# Fitting a nanobody to an HK97-gp10 tail component

The target is a bacteriophage HK97-gp10 tail-component protein from Actinomadura madurae, or possibly one domain of it.

Target sequence: MPAGIDRPFRTVRVHVQTKHAATDRTGPEVAADALQNWYDNRVRRGARVTPVGVGERGYGVTDKATYVVIVARVEVFDVHAKFRVSNAVVDVSARTHDQPGVEERAQVDGLAKRVAARLNSFG

Starting binder, a 126-residue nanobody: QVQLQESGGGLVAAGGSLRLSCAASGNISSSYVMGWYRQAPGKERELVASIISGGGTLYADSVKGRFTISRDNAKNTVYLAMASLKPEDTAVYYCAATDLLRILLYGPGPGNYPYWGQGTQVTVSS

Co-folded model of the target and the binder:
């Protein structure tokens, strides 16, 4: 587990998608549009998406899913911080089976800040 | 897996220049970070410079302005151009490679690099 990520989390993921310039848009502008479109889509579907101070623009969301495994129902929660650094849209997430609260949110946001700093250090 | 081969080390006078090369073979992803570490006698291995496939670079403070890392993606080769060399640059220089996602999650420490070359000696005489 990365530093600053503890119980109840057992898994962490990072996903990075870089955006290339288009005819009349820079890479960072394309990335900003992609993040805005994601935000708009999630809010339209009823998600509670909150701003977080990560990257040039960042958002937090918690996703709940229920799986049926044999004869049991398993609930999982994915705590996300999704943000932009230059032309990259980044999603840092951690999974727990327990209802996440403010401490769990803070752990994921803290890791996301470190990920953003590390990515940004490649000047 | 990934195999790394360094070349270009040697003996050089202070103020001189050298260029190190590291050729990578095997399954190199577009998200690999490649870089140079160095180890002087009696000291810990330290980061010198690293580069991501998109061209972004990171340097140790002690080499900024004197060393330049670059990458030829077609040849899977990373270069370290060293200028204004000082006796304190004397070390074995190692090429290393890892996945960018590993560096982002865990940081740039040498323990997060699974692939290493065998090293090339650089000696700077006063």
């Amino acid at each position: 587990m990365p530093a600053g990520i503890d119980r109840p989390f057992r898994t962490v993921r990072v996903h990075v998608q870089t955006k290339h310039a288009a005819t009349d848009r820079t890479g960072p502008e394309v990335a900003a549009d992609a993040l805005q479109n994601w935000y708009d889509n999630r809010v339209r579907r009823g998600a509670r998406v909150t701003p977080v101070g990560v990257g040039e623009r960042g958002y937090g969301v918690t996703d709940k899913a229920t799986y049926v495994v044999i004869v049991a129902r398993v609930e999982v929660f994915d705590v996300h911080a999704k943000f932009r650094v230059s032309n990259a849209v980044v999603d840092v997430s951690a999974r727990t089976h327990d209802q996440p609260g403010v401490e769990e949110r803070a752990q994921v946001d803290g890791l996301a800040k470190r990920v953003a700093a590390r990515l940004n250090s490649f000047g | 897996q990934v195999q790394l081969q360094e070349s270009g080390g040697g003996l050089v006078a202070a103020g001189g220049s050298l260029r190190l090369s590291c050729a990578a073979s095997g399954n190199i992803s577009s998200s690999y970070v490649m870089g140079w570490y160095r180890q002087a006698p009696g000291k810990e291995r330290e980061l010198v410079a690293s580069i991501i496939s998109g061209g972004g670079t990171l340097y140790a403070d002690s080499v900024k302005g004197r060393f330049t890392i670059s990458r030829d993606n077609a040849k899977n080769t990373v270069y370290l151009a060293m200028a204004s060399l000082k006796p304190e640059d004397t070390a074995v220089y190692y090429c290393a490679a890892t996945d960018l996602l590993r560096i982002l999650l865990y940081g740039p420490g040498p323990g997060n690099y699974p692939y290493w070359g065998q090293g090339t000696q650089v000696t700077v005489s006063s």

Residues are numbered sequentially along each chain, without an antibody numbering scheme. The site combines the target's N-terminus (Met1, Pro2), a strand carrying Val14, a helix carrying Val115, Arg118, Leu119 and Ser121, and the C-terminal Phe122 and Gly123. The binder's CDR1 and CDR2 loops meet the C-terminus, while CDR3 reaches the rest.

None of these binders has been made or tested; all structures and binding effects are predictions. Each step mutates the incumbent, the best design so far, and is compared with it. Mutations always name binder residues.

## Step 1: p.Leu104Phe and p.Gly107Arg

In CDR3, Leu104 packs against the target's Val115, Arg118 and Leu119, and its backbone hydrogen-bonds to Arg118, which Gly107 only grazes. Do these mutations weaken or strengthen the predicted grip?

They weaken it greatly, leaving no reliable pose, and the starting design stays. Phenylalanine may crowd the helix, or the new arginine may repel Arg118.

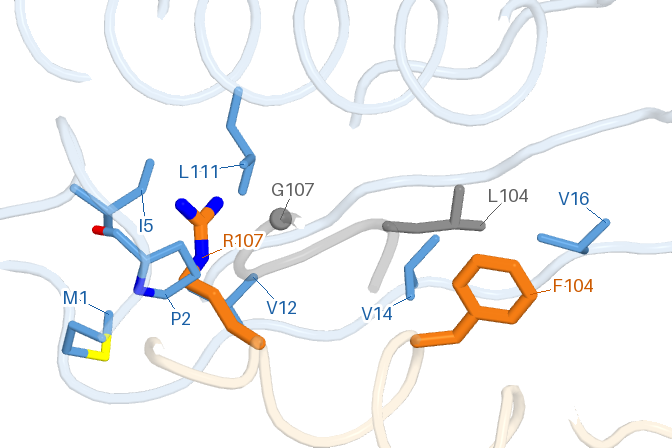
p.Leu104Phe and p.Gly107Arg overlaid on the incumbent's pose near target Met1, Pro2, Val14 and Leu111, with old side chains gray, new ones orange and target residues blue. Only one of the repeated predictions is pictured each time, with dashes for its possible hydrogen bonds; the discussion ignores those that don't recur across predictions.

## Step 2: p.Ile52Val, p.Leu58Ile and p.Tyr106Gly

CDR2's Ile52 and Leu58 rest against target Phe122, with Leu58 also touching Ser121. CDR3's Tyr106 covers target Met1 and Pro2. Is this variant a predicted improvement?

No, it is a large setback, and its placement becomes uncertain. Losing the tyrosine ring could cost substantial packing, though the subtler CDR2 mutations may contribute.

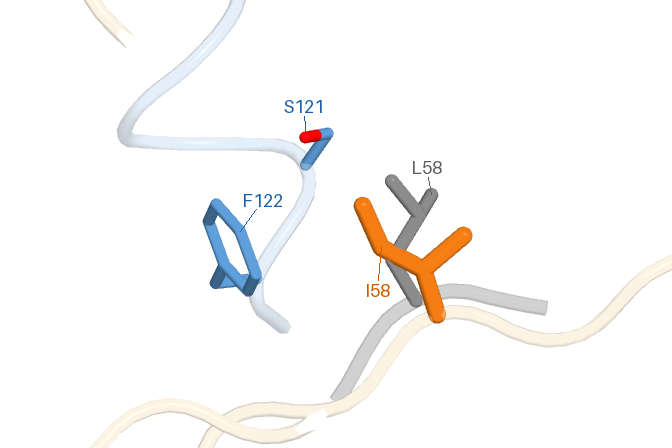
p.Leu58Ile beside target Ser121 and Phe122.

## Step 3: p.Gly107Gln

Gly107, at the edge of target Arg118, is now mutated alone. What verdict does modelled binding give?

Strongly unfavourable. Gln107 still only brushes Arg118, but the backbone hydrogen bonds to that residue shift from binder Leu104 and Leu105 to Ile103 and Tyr106. Leu105 gains contact with target Leu111, while binder Val33 loses Phe122. Glycine probably permits a loop shape that glutamine disturbs.

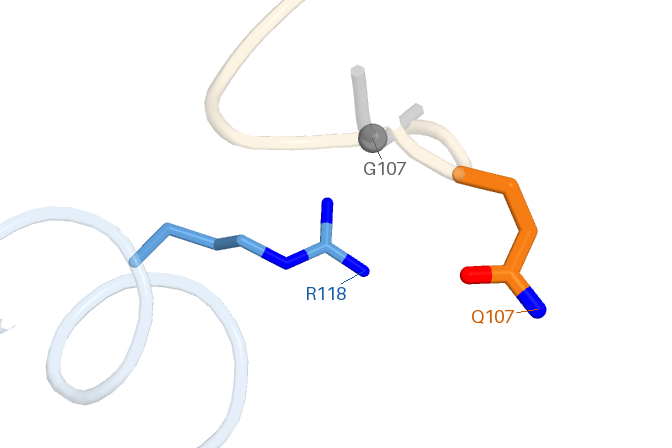
p.Gly107Gln beside target Arg118.

## Step 4: p.Val33Ile, p.Leu105Trp and p.Tyr106Gln

CDR1's Val33 touches target Phe122. Leu105 sits against target Pro2 and Val14, with a backbone hydrogen bond to Arg118, and Tyr106 lies on Met1 and Pro2. How does this trio change predicted affinity?

It lowers it sharply, and no dependable pose emerges. Tryptophan may be too bulky and glutamine a poor substitute for an aromatic ring, but no mutation is isolated.

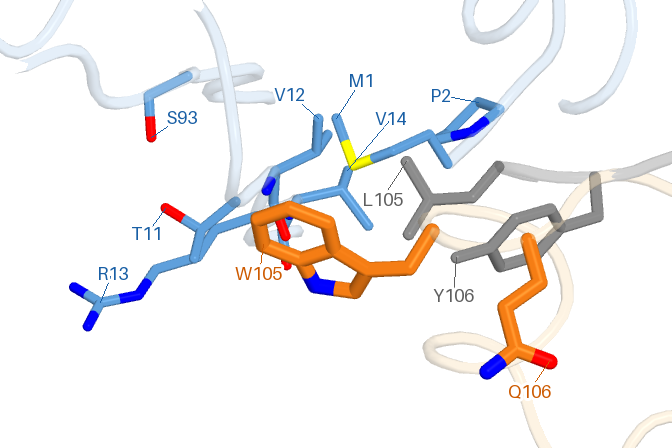
p.Leu105Trp and p.Tyr106Gln overlaid on the incumbent's pose near target Met1, Pro2, Val12 and Val14.

## Step 5: p.Ile52Val and p.Leu104Gln

Ile52 contacts target Phe122, and Leu104 nestles against Val115, Arg118 and Leu119. How would these mutations change modelled engagement?

They weaken it severely; the binder cannot be placed with confidence. A polar amide probably suits that greasy helix face badly, although shortening residue 52 may also matter.

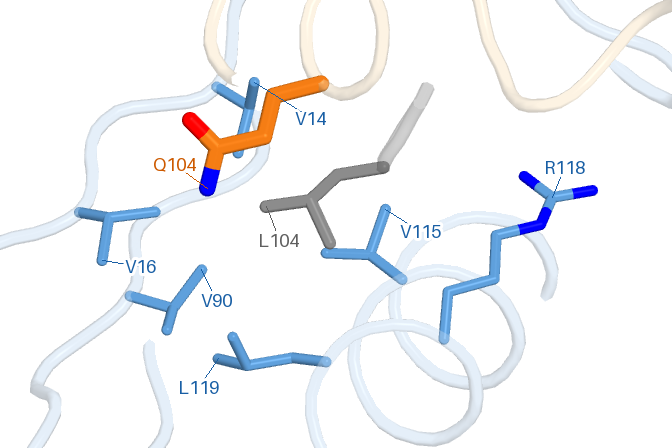
p.Leu104Gln overlaid on the incumbent's pose near target Val115, Arg118 and Leu119.

## Step 6: p.Gly56Asp

CDR2's Gly56 lightly touches target Phe122 and Gly123. Might this variant be expected to bind more poorly?

Yes, far more poorly, with no trustworthy pose. Aspartate may put an unwelcome negative charge beside the phenyl ring and the end of the target chain.

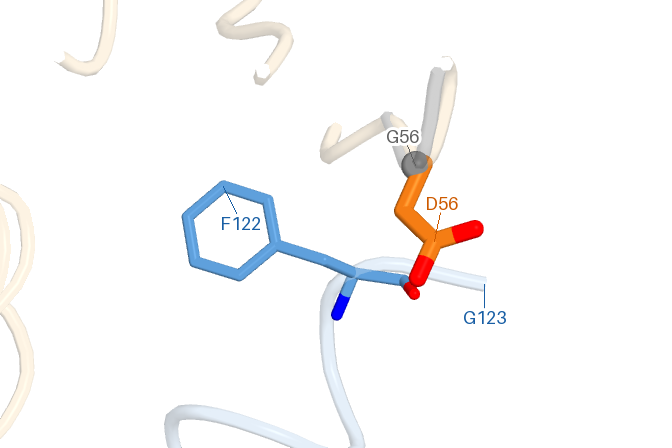
p.Gly56Asp overlaid on the incumbent's pose near target Phe122 and Gly123.

## Step 7: p.Leu58Asn and p.Gly107Leu

Leu58 leans on target Ser121 and Phe122, while Gly107 skims Arg118. Does this pair tighten or loosen the predicted grip?

It loosens it greatly, and the pose is unresolved. Asparagine offers Phe122 less nonpolar surface, and leucine may disturb CDR3 as glutamine seems to in step 3.

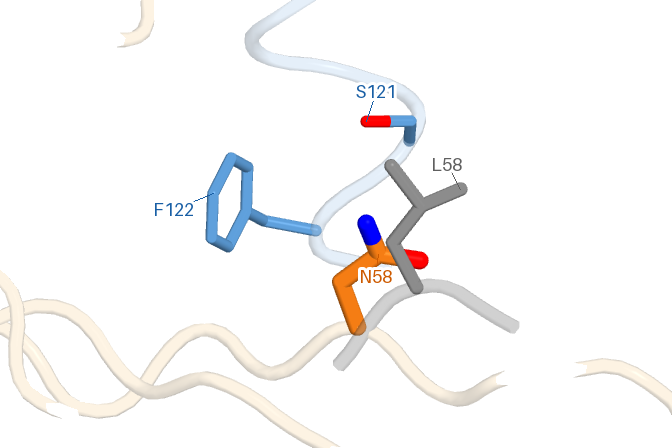
p.Leu58Asn beside target Ser121 and Phe122.

## Step 8: p.Thr57Tyr and p.Leu104Glu

CDR2's Thr57 makes a backbone-to-backbone hydrogen bond with target Gly123, and Leu104 lies against the helix. Does the variant improve on the incumbent's predicted binding?

No, it falls far behind, without a credible pose. Despite nearby Arg118, burying glutamate against Val115 and Leu119 is probably costly. The tyrosine's share is unknown.

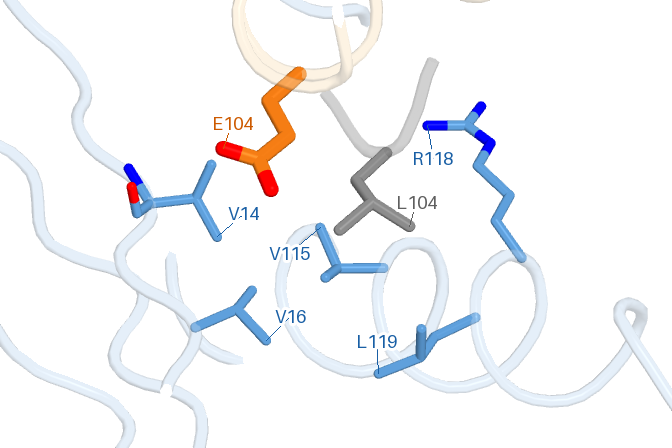
p.Leu104Glu overlaid on the incumbent's pose near target Val115, Arg118 and Leu119.

## Step 9: p.Ile103Met

CDR3's Ile103 makes only glancing contact with target Arg118 and Phe122. What is the verdict on computed binding?

Favourable; it goes up, and this variant becomes the incumbent. Met103 packs against Phe122, and binder Leu101 now also reaches target Val16. The longer, unbranched side chain probably reaches the ring more easily.

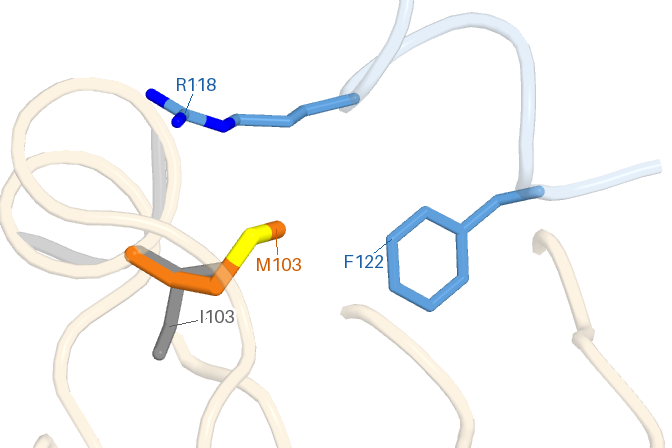
p.Ile103Met beside target Arg118 and Phe122.

## Step 10: p.Ser31Asn and p.Leu101Ala

CDR1's Ser31 has no lasting target contact, whereas CDR3's Leu101 packs against target Val14 and Val16. What happens to predicted affinity?

It rises, and both mutations are carried forward. Asn31 hydrogen-bonds to the backbone of Val16. Ala101 only grazes Val14, but binder Leu100 takes up packing on Val16. The new bond or a better-seated loop could explain the gain.

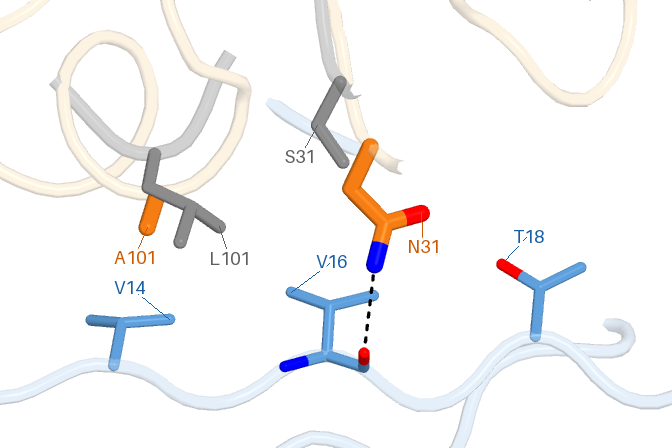
p.Leu101Ala and p.Ser31Asn beside target Val14, Val16 and Thr18.

## Step 11: p.Ile52Thr, p.Gly54Asn and p.Met103Arg

Ile52 and Met103 both touch target Phe122, while CDR2's Gly54 makes no consistent contact. How would these mutations alter modelled engagement?

They strengthen it, and all three join the incumbent. Thr52 and Arg103 keep the packing on Phe122, and binder Val33 gains contact there. Asn54 hydrogen-bonds to and rests against target Thr18, while Asn31 loses its bond to Val16. Arginine's long chain and charged tip can suit an aromatic ring, but the credit cannot be divided.

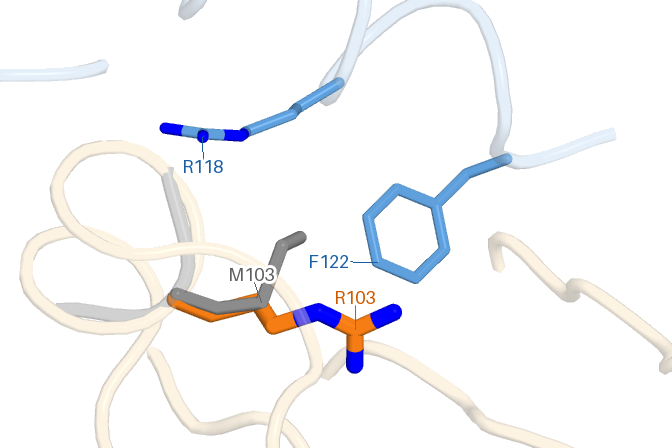
p.Met103Arg beside target Arg118 and Phe122.

## Step 12: p.Ser50Lys and p.Tyr106Phe

Ser50, in CDR2, just brushes target Phe122, and Tyr106 covers Met1 and Pro2. Should poorer binding be expected?

Yes, much poorer binding is predicted, with no settled pose, so the step 11 design stays. Lysine may crowd the residues around Phe122, or the tyrosine hydroxyl may matter in a way the contacts do not reveal.

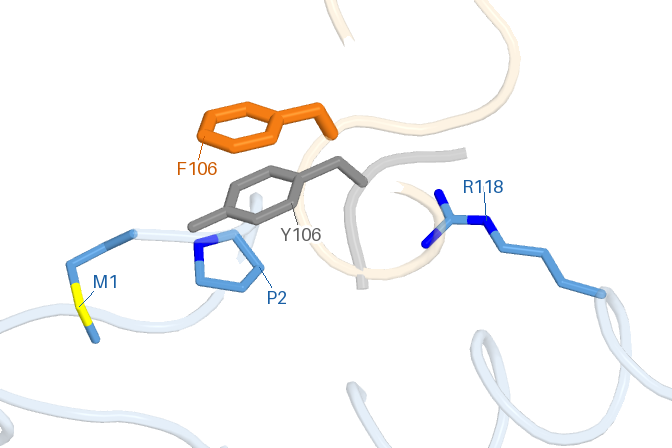
p.Tyr106Phe overlaid on the incumbent's pose near target Met1, Pro2 and Arg118.

## Step 13: p.Asn54Thr

Asn54 holds target Thr18 through packing and a hydrogen bond. Does threonine weaken or strengthen the predicted grip?

Neither; it is essentially unchanged, and the incumbent keeps Asn54. Thr54 makes no stable contact, while binder Leu105 picks up target Val12. The Thr18 interaction appears dispensable, or its loss is offset.

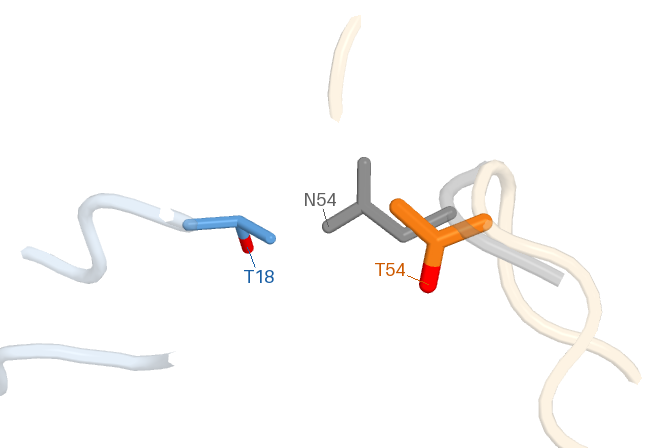
p.Asn54Thr beside target Thr18.

## Step 14: p.Asn54Gly and p.Ala101Leu

Asn54 engages target Thr18, and Ala101 lightly touches Val14. Both mutations restore starting residues. Is this an improvement in modelled binding?

No, it is far worse, and the pose becomes unreliable. Step 13 suggests that losing Thr18 contact is not explanation enough. Both residues work in earlier designs, so leucine's bulk or glycine's flexibility may be unsuitable only alongside the other adopted mutations.

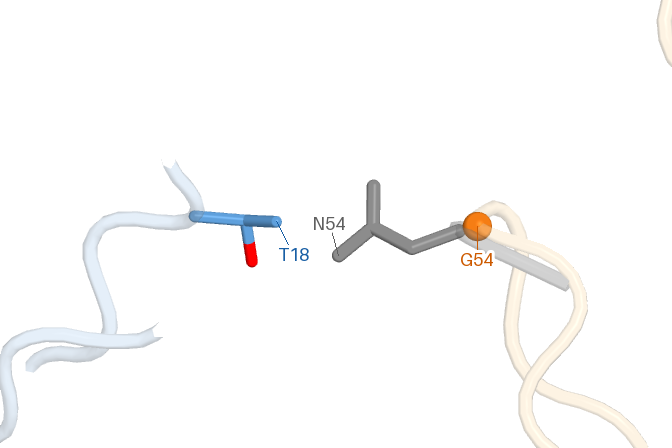
p.Asn54Gly overlaid on the incumbent's pose near target Thr18.

## Step 15: p.Gly56Leu

Gly56 sits at the fringe of target Phe122 and Gly123. What verdict does leucine earn for predicted binding?

Neutral; binding is about flat, and the mutation is not kept. Leu56 packs against Phe122 while binder Val33 loses that contact, perhaps an even trade. Aspartate's problem in step 6 may therefore be charge rather than size, although the incumbent has since changed.

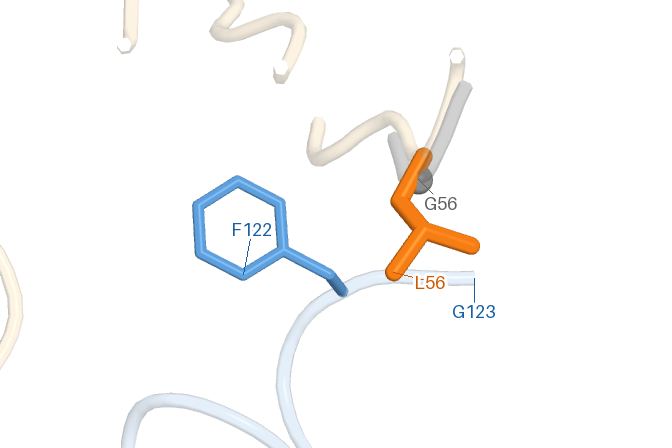
p.Gly56Leu beside target Phe122 and Gly123.

## What this target wants from a binder

The best design comes from step 11 and carries p.Ser31Asn, p.Ile52Thr, p.Gly54Asn, p.Leu101Ala and p.Ile103Arg. It is predicted to bind far better than the start, with a confidently modelled interface.

Final sequence: QVQLQESGGGLVAAGGSLRLSCAASGNISSNYVMGWYRQAPGKERELVASITSNGGTLYADSVKGRFTISRDNAKNTVYLAMASLKPEDTAVYYCAATDLARRLLYGPGPGNYPYWGQGTQVTVSS

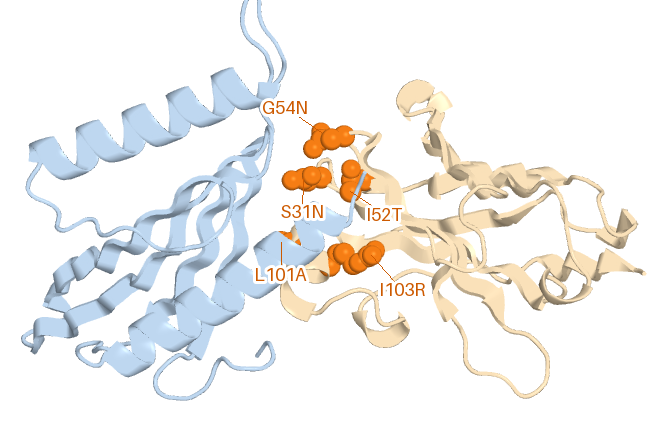
The whole final complex, with the target pale blue, the binder pale orange and side chains that differ from the start as orange spheres.

The predictions favor surrounding target Phe122 with binder Val33, Thr52, Leu58 and a long, flexible side chain at 103, while the backbone of Thr57 bonds to target Gly123.

In CDR3, they favor nonpolar packing: Leu104 against the target helix, Leu105 against Pro2, Val14 and Leu111, Tyr106 over Met1 and Pro2, and Leu100 against Val16, next to a small residue at 101. The backbones of Leu104 and Leu105 hydrogen-bond to target Arg118. At binder position 54, asparagine reaches target Thr18, but threonine does about as well.

The clearest things to avoid, each modelled alone, are glutamine in place of Gly107 and aspartate at 56. Replacing Leu58, Leu104, Leu105 or Tyr106, or placing lysine at 50, also looks risky, though that evidence comes only from combined mutations.